# Antibody Fv replacements against a DUF2089 domain-containing protein

The target was a DUF2089 domain-containing protein from Chloroflexota: MNKLPTLCPICRNDLEVTGLYCPHCDTSIQGHFAPTANPFNVLNQEQMHFLMTFIRCEGRFNRMEEELNLSYPTLRNRLQDILRLLGFEPKADEPVKFTAEERMRILDALASGEISPEEAQAQLAGKKSE

The starting Fv (each chain numbered sequentially, with H: marking heavy-chain residues, L: light-chain residues and no prefix the target's): VH: DVQLQESGPSLVKPSQTLSLTCSVTGDSVSRRAWSWIRKFPGNRLEYMGFVYESGSAYYNPSLKSRISITRDTSKNQYYLDLNSVTTEDTATYYCANSNLAYWGQGTLVTVSA VL: DIVLTQSPATLSVTPGNSVSLSCRASQSVDRDFHWYQQKSHESPRLLIKYAKELASGIPSRFSGSGSGTDFTLSINSVETEDFGMYFCQQSNRSPLTFGGGTKLEIK

Modelled complex:
Amino acid sequence: MNKLPTLCPICRNDLEVTGLYCPHCDTSIQGHFAPTANPFNVLNQEQMHFLMTFIRCEGRFNRMEEELNLSYPTLRNRLQDILRLLGFEPKADEPVKFTAEERMRILDALASGEISPEEAQAQLAGKKSE
Amino acid sequence: DVQLQESGPSLVKPSQTLSLTCSVTGDSVSRRAWSWIRKFPGNRLEYMGFVYESGSAYYNPSLKSRISITRDTSKNQYYLDLNSVTTEDTATYYCANSNLAYWGQGTLVTVSA
Amino acid sequence: DIVLTQSPATLSVTPGNSVSLSCRASQSVDRDFHWYQQKSHESPRLLIKYAKELASGIPSRFSGSGSGTDFTLSINSVETEDFGMYFCQQSNRSPLTFGGGTKLEIK
């Protein structure tokens, strides 16, 4: 029995399920049904194995290194690929680049009381305020 | 801008401990993993190890009994200690981030009597 | 440990010509393979990540290819600033390892 495809191989739009069959009572059902929503369908078999290992190791990369025999930077890269495929925004691992003038504006705003210490720390770390 | 800068002695006697500091600016030492690499005379590069975001460390098995990598998050620094050095530990030592995209300028450490 | 073997050890080229540098891994590293440039008195500079992705700020005359065990760095129309050492590096397995380097020099 083949796995249910979710994307059209021609146009890459979402597929509908139009037929169901019960092998126990030989009933056929025809219609327009949404497939079971499973966001992990975009992952290949290797990526799914990685994700299950990540969960089993409770997110501990040193345990994953031993279990998968992969280096830490490789594990981080594999996780970032999965996050992008699932539509999640990856954590900001890249350093934030500021000009000296931009840093001074943030520090001046902190000194004047315009922003809180928490807001200044977030801005200097490159996080967007909400 | 992430910048990494190595500091420490340029000359160490055999059997002593080589101790180096990496000062990090533009990023937090506690938010990332950070590495030490060395380059021997003759252009051979050796990955020494790194410190995880948790503060635990990984060491190259070739160095495991002699190496320690630690950090001080309040100073935004991380450290290399290499015990019982010999002249074969003479190299340029670099700090870098975990995926080796950003490197310090390097510091030459000579081990000589 | 995964051994990376670079060839040739030295490559002499006239500016304007194109060159290819080779690196071979002792076992598969999939695409977890990177190229670095190191000029005299400088630290290594990441050129190519994951076999074929240009690092930020790297000119398009650099390109990478390969997967598994055989990898190539290509430089189209070599410029005078390209001379120096080139290292390959694998990140598939710990410990991370580097090749012995290829020196690119003016002919």

Every structure and every verdict on binding came from computation, not measurement.

## Trial 1: H:G26S/L:D32I

With H:G26S/L:D32I, predicted binding was far weaker than for the starting design, which remained the reference (the best design so far). L:Asp32 in CDR-L1 had rested against the target's Thr74 and formed a salt bridge with Arg78, whereas H:Gly26 in CDR-H1 had no stable contact. The variant could not be placed reliably. Isoleucine cannot pair with a charge, so losing the salt bridge was a plausible cause, although replacing a flexible glycine may also have mattered.

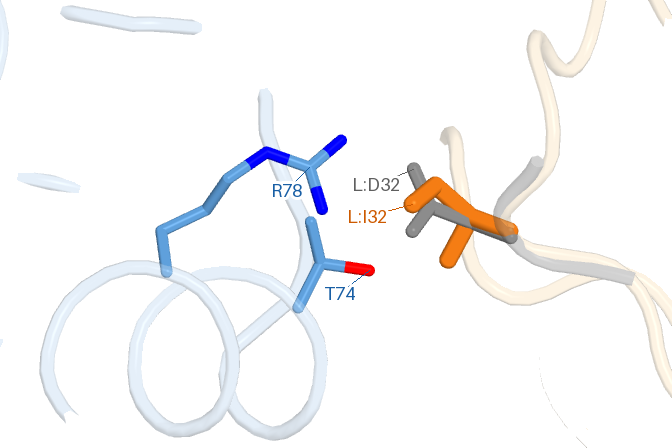
L:D32I laid onto the earlier pose, with the old side chain in gray, the new one in orange and the target's Thr74 and Arg78 in blue. Throughout, dashed lines are the polar contacts of just the one model drawn; the text follows the consensus of the predictions, so the two can differ.

## Trial 2: H:V29I/L:S94Y

H:V29I/L:S94Y was predicted to be harmless but no real help, and the reference stayed. In CDR-L3, L:Ser94 had only grazed Glu65 and Ser71. In a shifted pose, the longer tyrosine lay against both and hydrogen-bonded to Glu65 and the backbone of Tyr72. Neither H:Val29 nor H:Ile29 engaged the target. The added contacts did not explain the unchanged outcome.

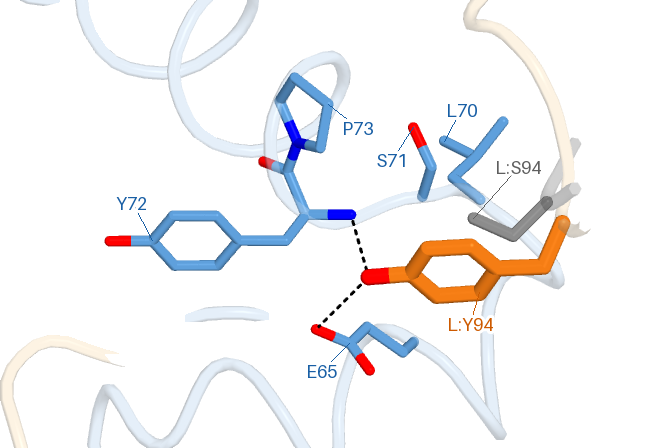
L:S94Y beside the target's Glu65, Leu70, Ser71, Tyr72 and Pro73.

## Trial 3: H:R31E/H:S98L

The H:R31E/H:S98L variant ranked better and became the reference. H:Ser98 in CDR-H3 had touched Tyr72, and leucine reached both Tyr72 and Pro73. As the pose shifted, H:Glu53 settled against Tyr72, while H:Ala33 lost its packing with Tyr72 and H:Tyr52 its packing with Glu65.

A nonpolar side chain suits the neighbouring tyrosine and proline rings, which may account for the gain. However, the charge reversal at H:Arg31 in CDR-H1 could have contributed, even though neither residue there held a contact.

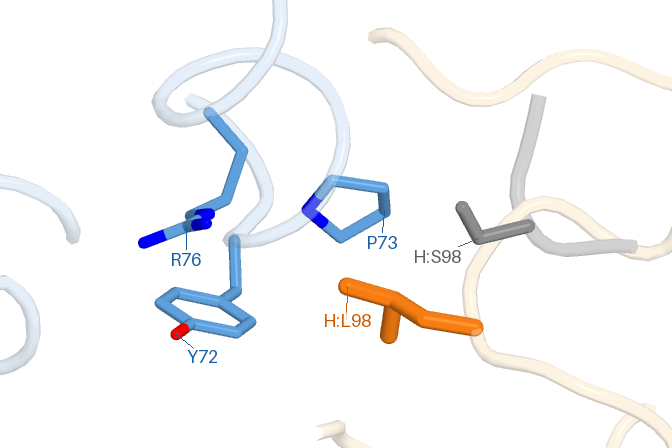
H:S98L with the target's Tyr72, Pro73 and Arg76.

## Trial 4: H:Y52D/L:R93Y

Computed binding went down sharply with H:Y52D/L:R93Y, and the pair was dropped. H:Tyr52 in CDR-H2 had hydrogen-bonded to Glu65 and leaned on Tyr72, while L:Arg93 in CDR-L3 had lain against Asn69. No dependable pose emerged. Aspartate would remove the ring and bring a negative charge toward Glu65, a likely penalty that could not be separated from the light-chain replacement.

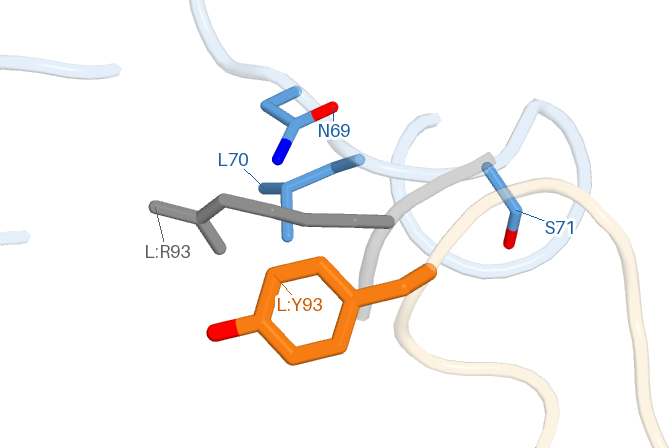
L:R93Y near the target's Asn69, Leu70 and Ser71.

## Trial 5: H:F50L/H:Y52W

H:F50L/H:Y52W was predicted to destabilize the complex greatly and was not kept. In CDR-H2, leucine lost the contact that H:Phe50 had made with Tyr72. H:Trp52 still met Tyr72 but lacked the tyrosine's hydrogen bond to Glu65. Packing also disappeared between H:Glu53 and Tyr72 and between L:Leu96 and Pro73. This patch seemed to need a particular shape and a well-placed donor as well as hydrophobic surface.

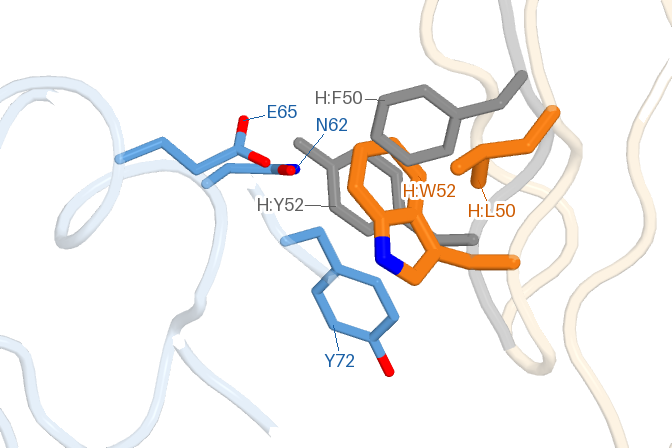
H:F50L/H:Y52W with the target's Asn62, Glu65 and Tyr72.

## Trial 6: H:A101D/L:L54Y

Predicted binding was stronger with H:A101D/L:L54Y, so both replacements entered the reference. Neither position, in CDR-H3 and CDR-L2 respectively, had a persistent target contact before or after. The contacts therefore left this gain unexplained.

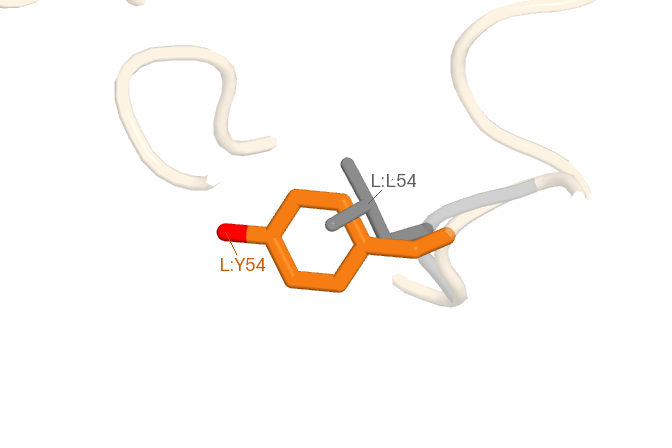
L:L54Y with the old binder laid onto the new pose and no target residue close enough to draw.

## Trial 7: H:Y52A/L:S91D

H:Y52A/L:S91D ranked far worse, leaving the reference unchanged. H:Ala52 lost the hydrogen bond to Glu65 and scarcely reached Tyr72. In CDR-L3, L:Asp91 kept the serine's backbone hydrogen bonds to Ser71 and Thr74 and added packing against Pro73. The pose moved, and H:Glu53 traded its packing with Tyr72 for a salt bridge to Arg76. Removing H:Tyr52 had again accompanied a large loss, which suggested that it mattered, though it was never replaced alone.

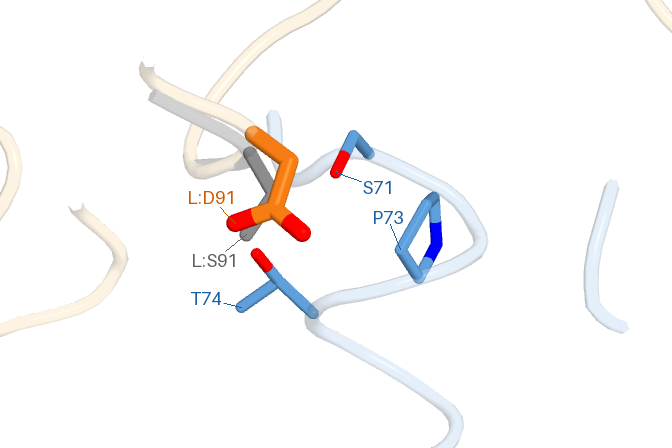
L:S91D beside the target's Ser71, Pro73 and Thr74.

## Trial 8: H:E53G/L:R93Y

The pair H:E53G/L:R93Y was predicted to be very harmful and was discarded. H:Glu53 in CDR-H2 had both hydrogen-bonded to Tyr72 and pressed against it, whereas L:Arg93 only brushed Asn69 and Ser71 in this reference. The variant's placement was uncertain. Glycine would remove the side chain that met Tyr72 and could loosen the loop, but L:Tyr93, also present in trial 4, may have shared the blame.

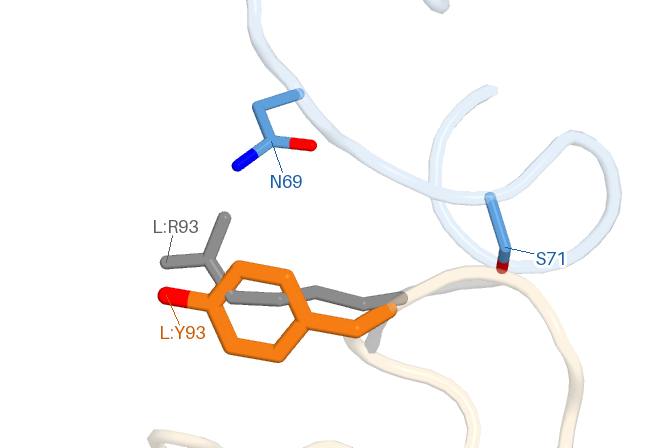
L:R93Y laid onto the earlier pose, near the target's Asn69 and Ser71.

## Trial 9: H:E53Y/L:R93S

After H:E53Y/L:R93S, computed binding fell steeply, and the reference stood. The same contacts were at stake as in trial 8, and again there was no trustworthy pose. Since neither glycine nor a bulky ring had served in place of H:Glu53, its fit to Tyr72 may have been specific. Both variants also lost L:Arg93, however, so the cause remained ambiguous.

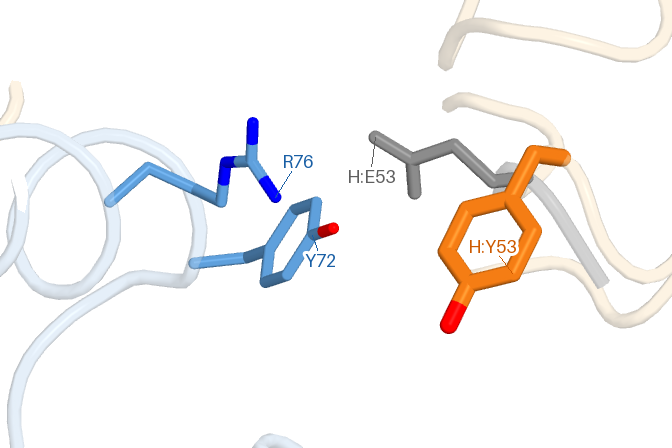
H:E53Y laid onto the earlier pose, with the target's Tyr72 and Arg76.

## Trial 10: L:S91A/L:N92D

L:S91A/L:N92D gave much weaker predicted binding and was not carried forward. The backbone of L:Ser91 had hydrogen-bonded to Ser71 and Thr74, and that of L:Asn92 to the backbone of Ser71. Such bonds can survive a side-chain change, as trial 7 showed, so they did not readily explain why this variant found no reliable pose. An altered loop shape or the added negative charge might have been responsible.

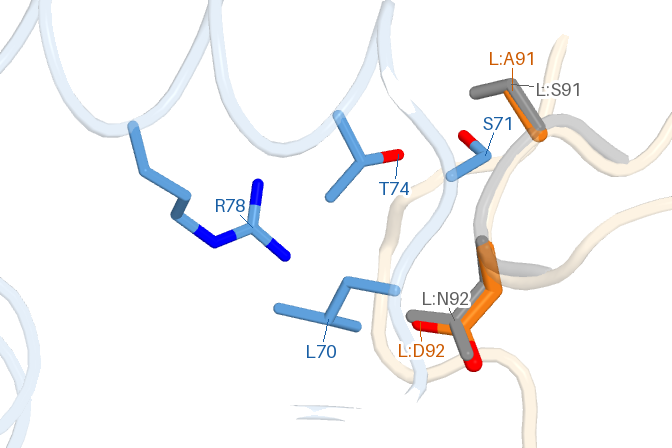
L:S91A/L:N92D laid onto the earlier pose, beside the target's Leu70, Ser71, Thr74 and Arg78.

## Trial 11: H:L98K/H:Y102V

A large destabilization of the complex was predicted for H:L98K/H:Y102V, and the reference was retained. H:Leu98 had covered Tyr72 and Pro73, while H:Tyr102, also in CDR-H3, had no lasting contact. The variant could not be positioned with confidence. Burying a lysine's charge against those rings would probably be costly, although an effect of the valine could not be excluded.

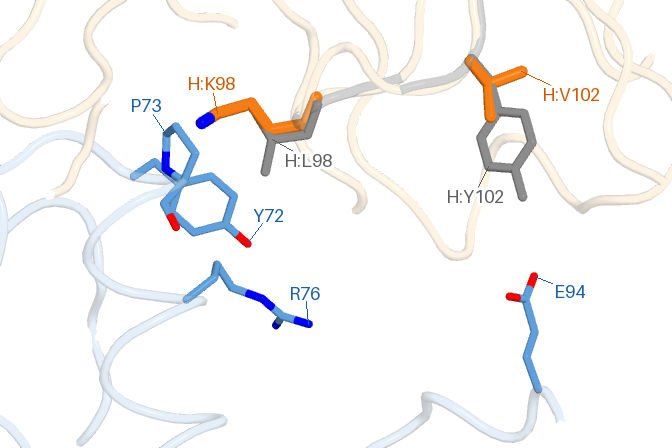
H:L98K/H:Y102V laid onto the earlier pose, with the target's Tyr72, Pro73, Arg76 and Glu94.

## Trial 12: H:F50Y/H:L98G

H:F50Y/H:L98G ranked much worse and was set aside. H:Tyr50 kept the phenylalanine's packing with Tyr72 and added hydrogen bonds to Glu65 and the Tyr72 backbone. In the shifted pose, H:Ala33 met Tyr72, and H:Tyr52 met Phe61 and Asn62. H:Gly98, however, retained only a faint touch on Pro73. Losing the leucine's cover of Tyr72 and Pro73 may have outweighed all these additions, or the new hydroxyl may have carried its own cost.

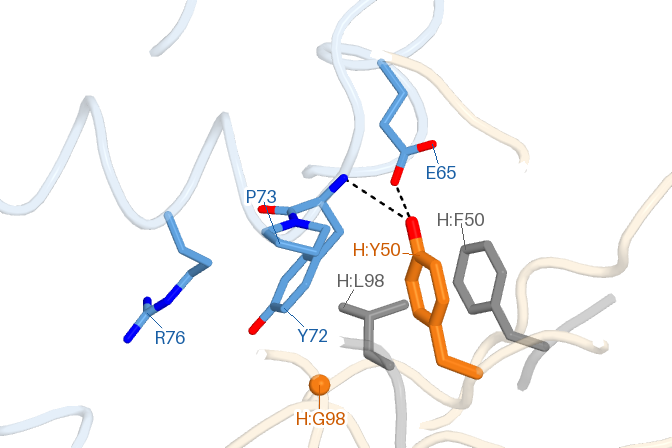
H:F50Y/H:L98G with the target's Glu65, Tyr72, Pro73 and Arg76.

## Trial 13: H:A33V/L:D32F

Computed binding went far down with H:A33V/L:D32F, so neither replacement was kept. L:Phe32 lay against Thr74, Asn77 and Arg78 but lacked the aspartate's salt bridge. In CDR-H1, H:Val33 skimmed Tyr72, as alanine had, and also Arg76.

Elsewhere, H:Glu31 gained a backbone hydrogen bond to Lys91 and H:Glu53 a salt bridge to Arg76, but H:Glu53 let go of Tyr72 and H:Tyr52 lost its bond to Glu65. As in trial 1, a hydrophobic residue seemed a poor substitute for an acid facing Arg78, though the heavy-chain disruption offered another explanation.

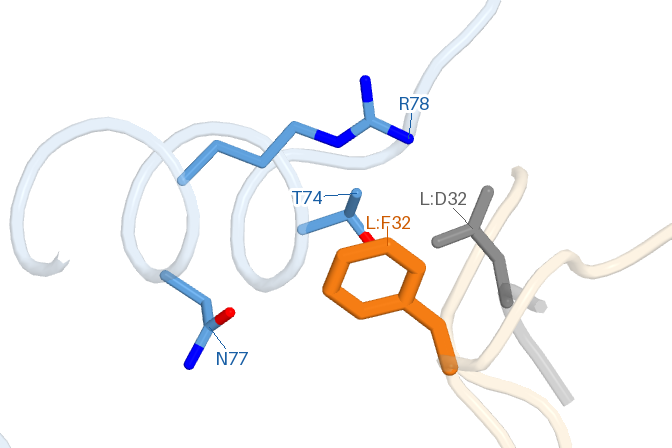
L:D32F beside the target's Thr74, Asn77 and Arg78.

## Trial 14: L:S56Y/L:R93F

L:S56Y/L:R93F was predicted to be harmful, and the reference did not change. In CDR-L2, neither L:Ser56 nor L:Tyr56 held a target contact. The pose shifted, and L:Phe93 rested on Asn69, where arginine had only lightly touched Asn69 and Ser71. These contacts gave no clear reason for the loss.

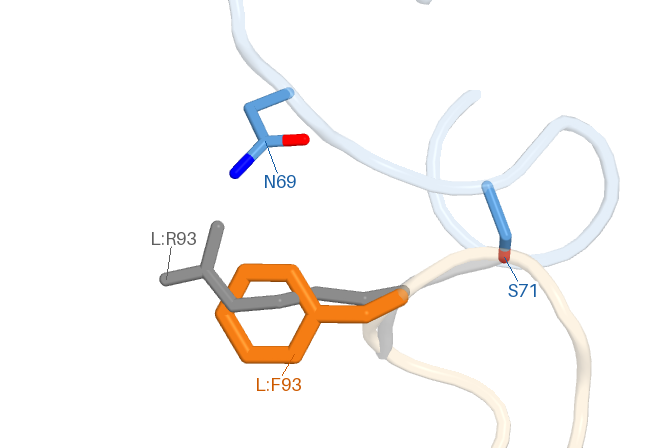
L:R93F with the old binder laid onto the new pose, near the target's Asn69 and Ser71.

## Trial 15: L:N92Y/L:S94Y

L:N92Y/L:S94Y was predicted to stabilize the complex, and this variant became the reference. L:Tyr92 preserved the backbone-to-backbone hydrogen bond with Ser71 and added packing against Leu70. Where serine had hardly reached Ser71, L:Tyr94 lay against Glu65 and Ser71 and hydrogen-bonded to Glu65 and the Tyr72 backbone. With the shift in pose, H:Val2 met Pro95, H:Arg32 met Asp93 and H:Glu53 formed a salt bridge to Arg76, while L:Leu96 left Pro73.

L:Tyr94 had made the same contacts in trial 2 without a gain. The benefit may therefore have depended on the ring of L:Tyr92 covering the nonpolar Leu70, on the two tyrosines together, or on the different background.

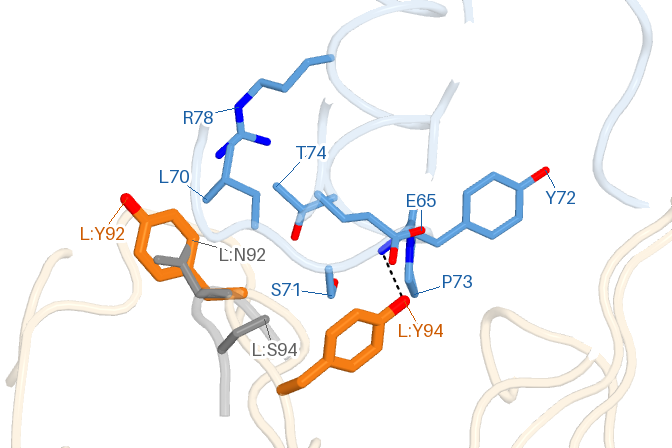
L:N92Y/L:S94Y with the target's Glu65, Leu70 through Thr74, and Arg78.

## Trial 16: H:F50R/L:S56Y

With H:F50R/L:S56Y, predicted binding was far weaker, and the reference held. H:Phe50 had sat against Tyr72, and L:Ser56 had by now come to rest on Lys97. No credible pose was obtained. Arginine probably fitted poorly where a neutral ring had met Tyr72, and the larger L:Tyr56 might have crowded Lys97.

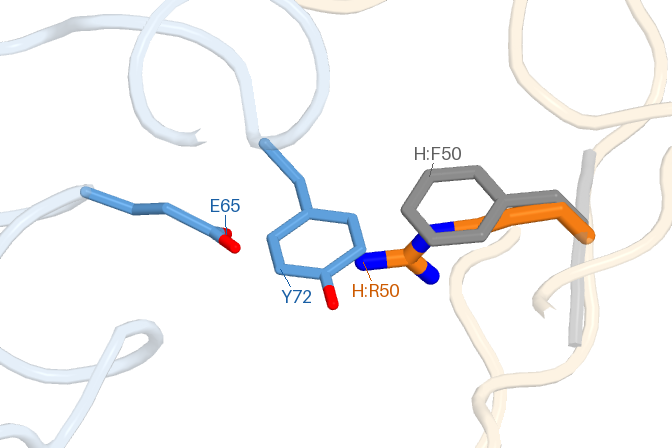
H:F50R laid onto the earlier pose, near the target's Glu65 and Tyr72.

## The final design: H:R31E/H:S98L/H:A101D/L:L54Y/L:N92Y/L:S94Y

The best design overall came from trial 15 and included the replacements from trials 3 and 6: VH: DVQLQESGPSLVKPSQTLSLTCSVTGDSVSERAWSWIRKFPGNRLEYMGFVYESGSAYYNPSLKSRISITRDTSKNQYYLDLNSVTTEDTATYYCANLNLDYWGQGTLVTVSA VL: DIVLTQSPATLSVTPGNSVSLSCRASQSVDRDFHWYQQKSHESPRLLIKYAKEYASGIPSRFSGSGSGTDFTLSINSVETEDFGMYFCQQSYRYPLTFGGGTKLEIK

It ranked far better than the start, and its interface was predicted with moderate confidence.

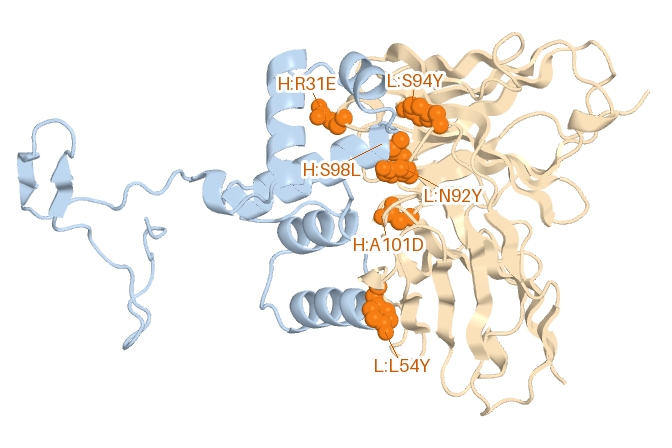
The whole final complex, with the target in pale blue, the binder in pale orange and the side chains that differ from the start as orange spheres.

## What the predictions favored against this target

The predictions favored a snug enclosure of the target's Tyr72 and Pro73. This used a nonpolar ring at H:Phe50, an aliphatic side chain at H:Leu98, a ring with a hydroxyl for Glu65 at H:Tyr52, and an acid reaching Tyr72 and Arg76 at H:Glu53.

On the light chain, they favored an acid at L:Asp32 facing Arg78, and a CDR-L3 backbone bonded to Ser71 and Thr74 through L:Ser91 and L:Tyr92. The rings of L:Tyr92 and L:Tyr94 extended the contact to Leu70 and Glu65, and L:Arg93 finally hydrogen-bonded to the Asn69 backbone. Salt bridges such as L:Arg31 with Asp81 and L:Lys49 with Glu94 completed the modelled interface but were never tested.

Although replacements always came in pairs, the predictions argued against placing charge at H:Phe50 or H:Leu98, shrinking either, making L:Asp32 hydrophobic, or giving up H:Tyr52, H:Glu53 or L:Arg93. Extra contacts elsewhere did not rescue predicted binding in variants that had lost these central ones.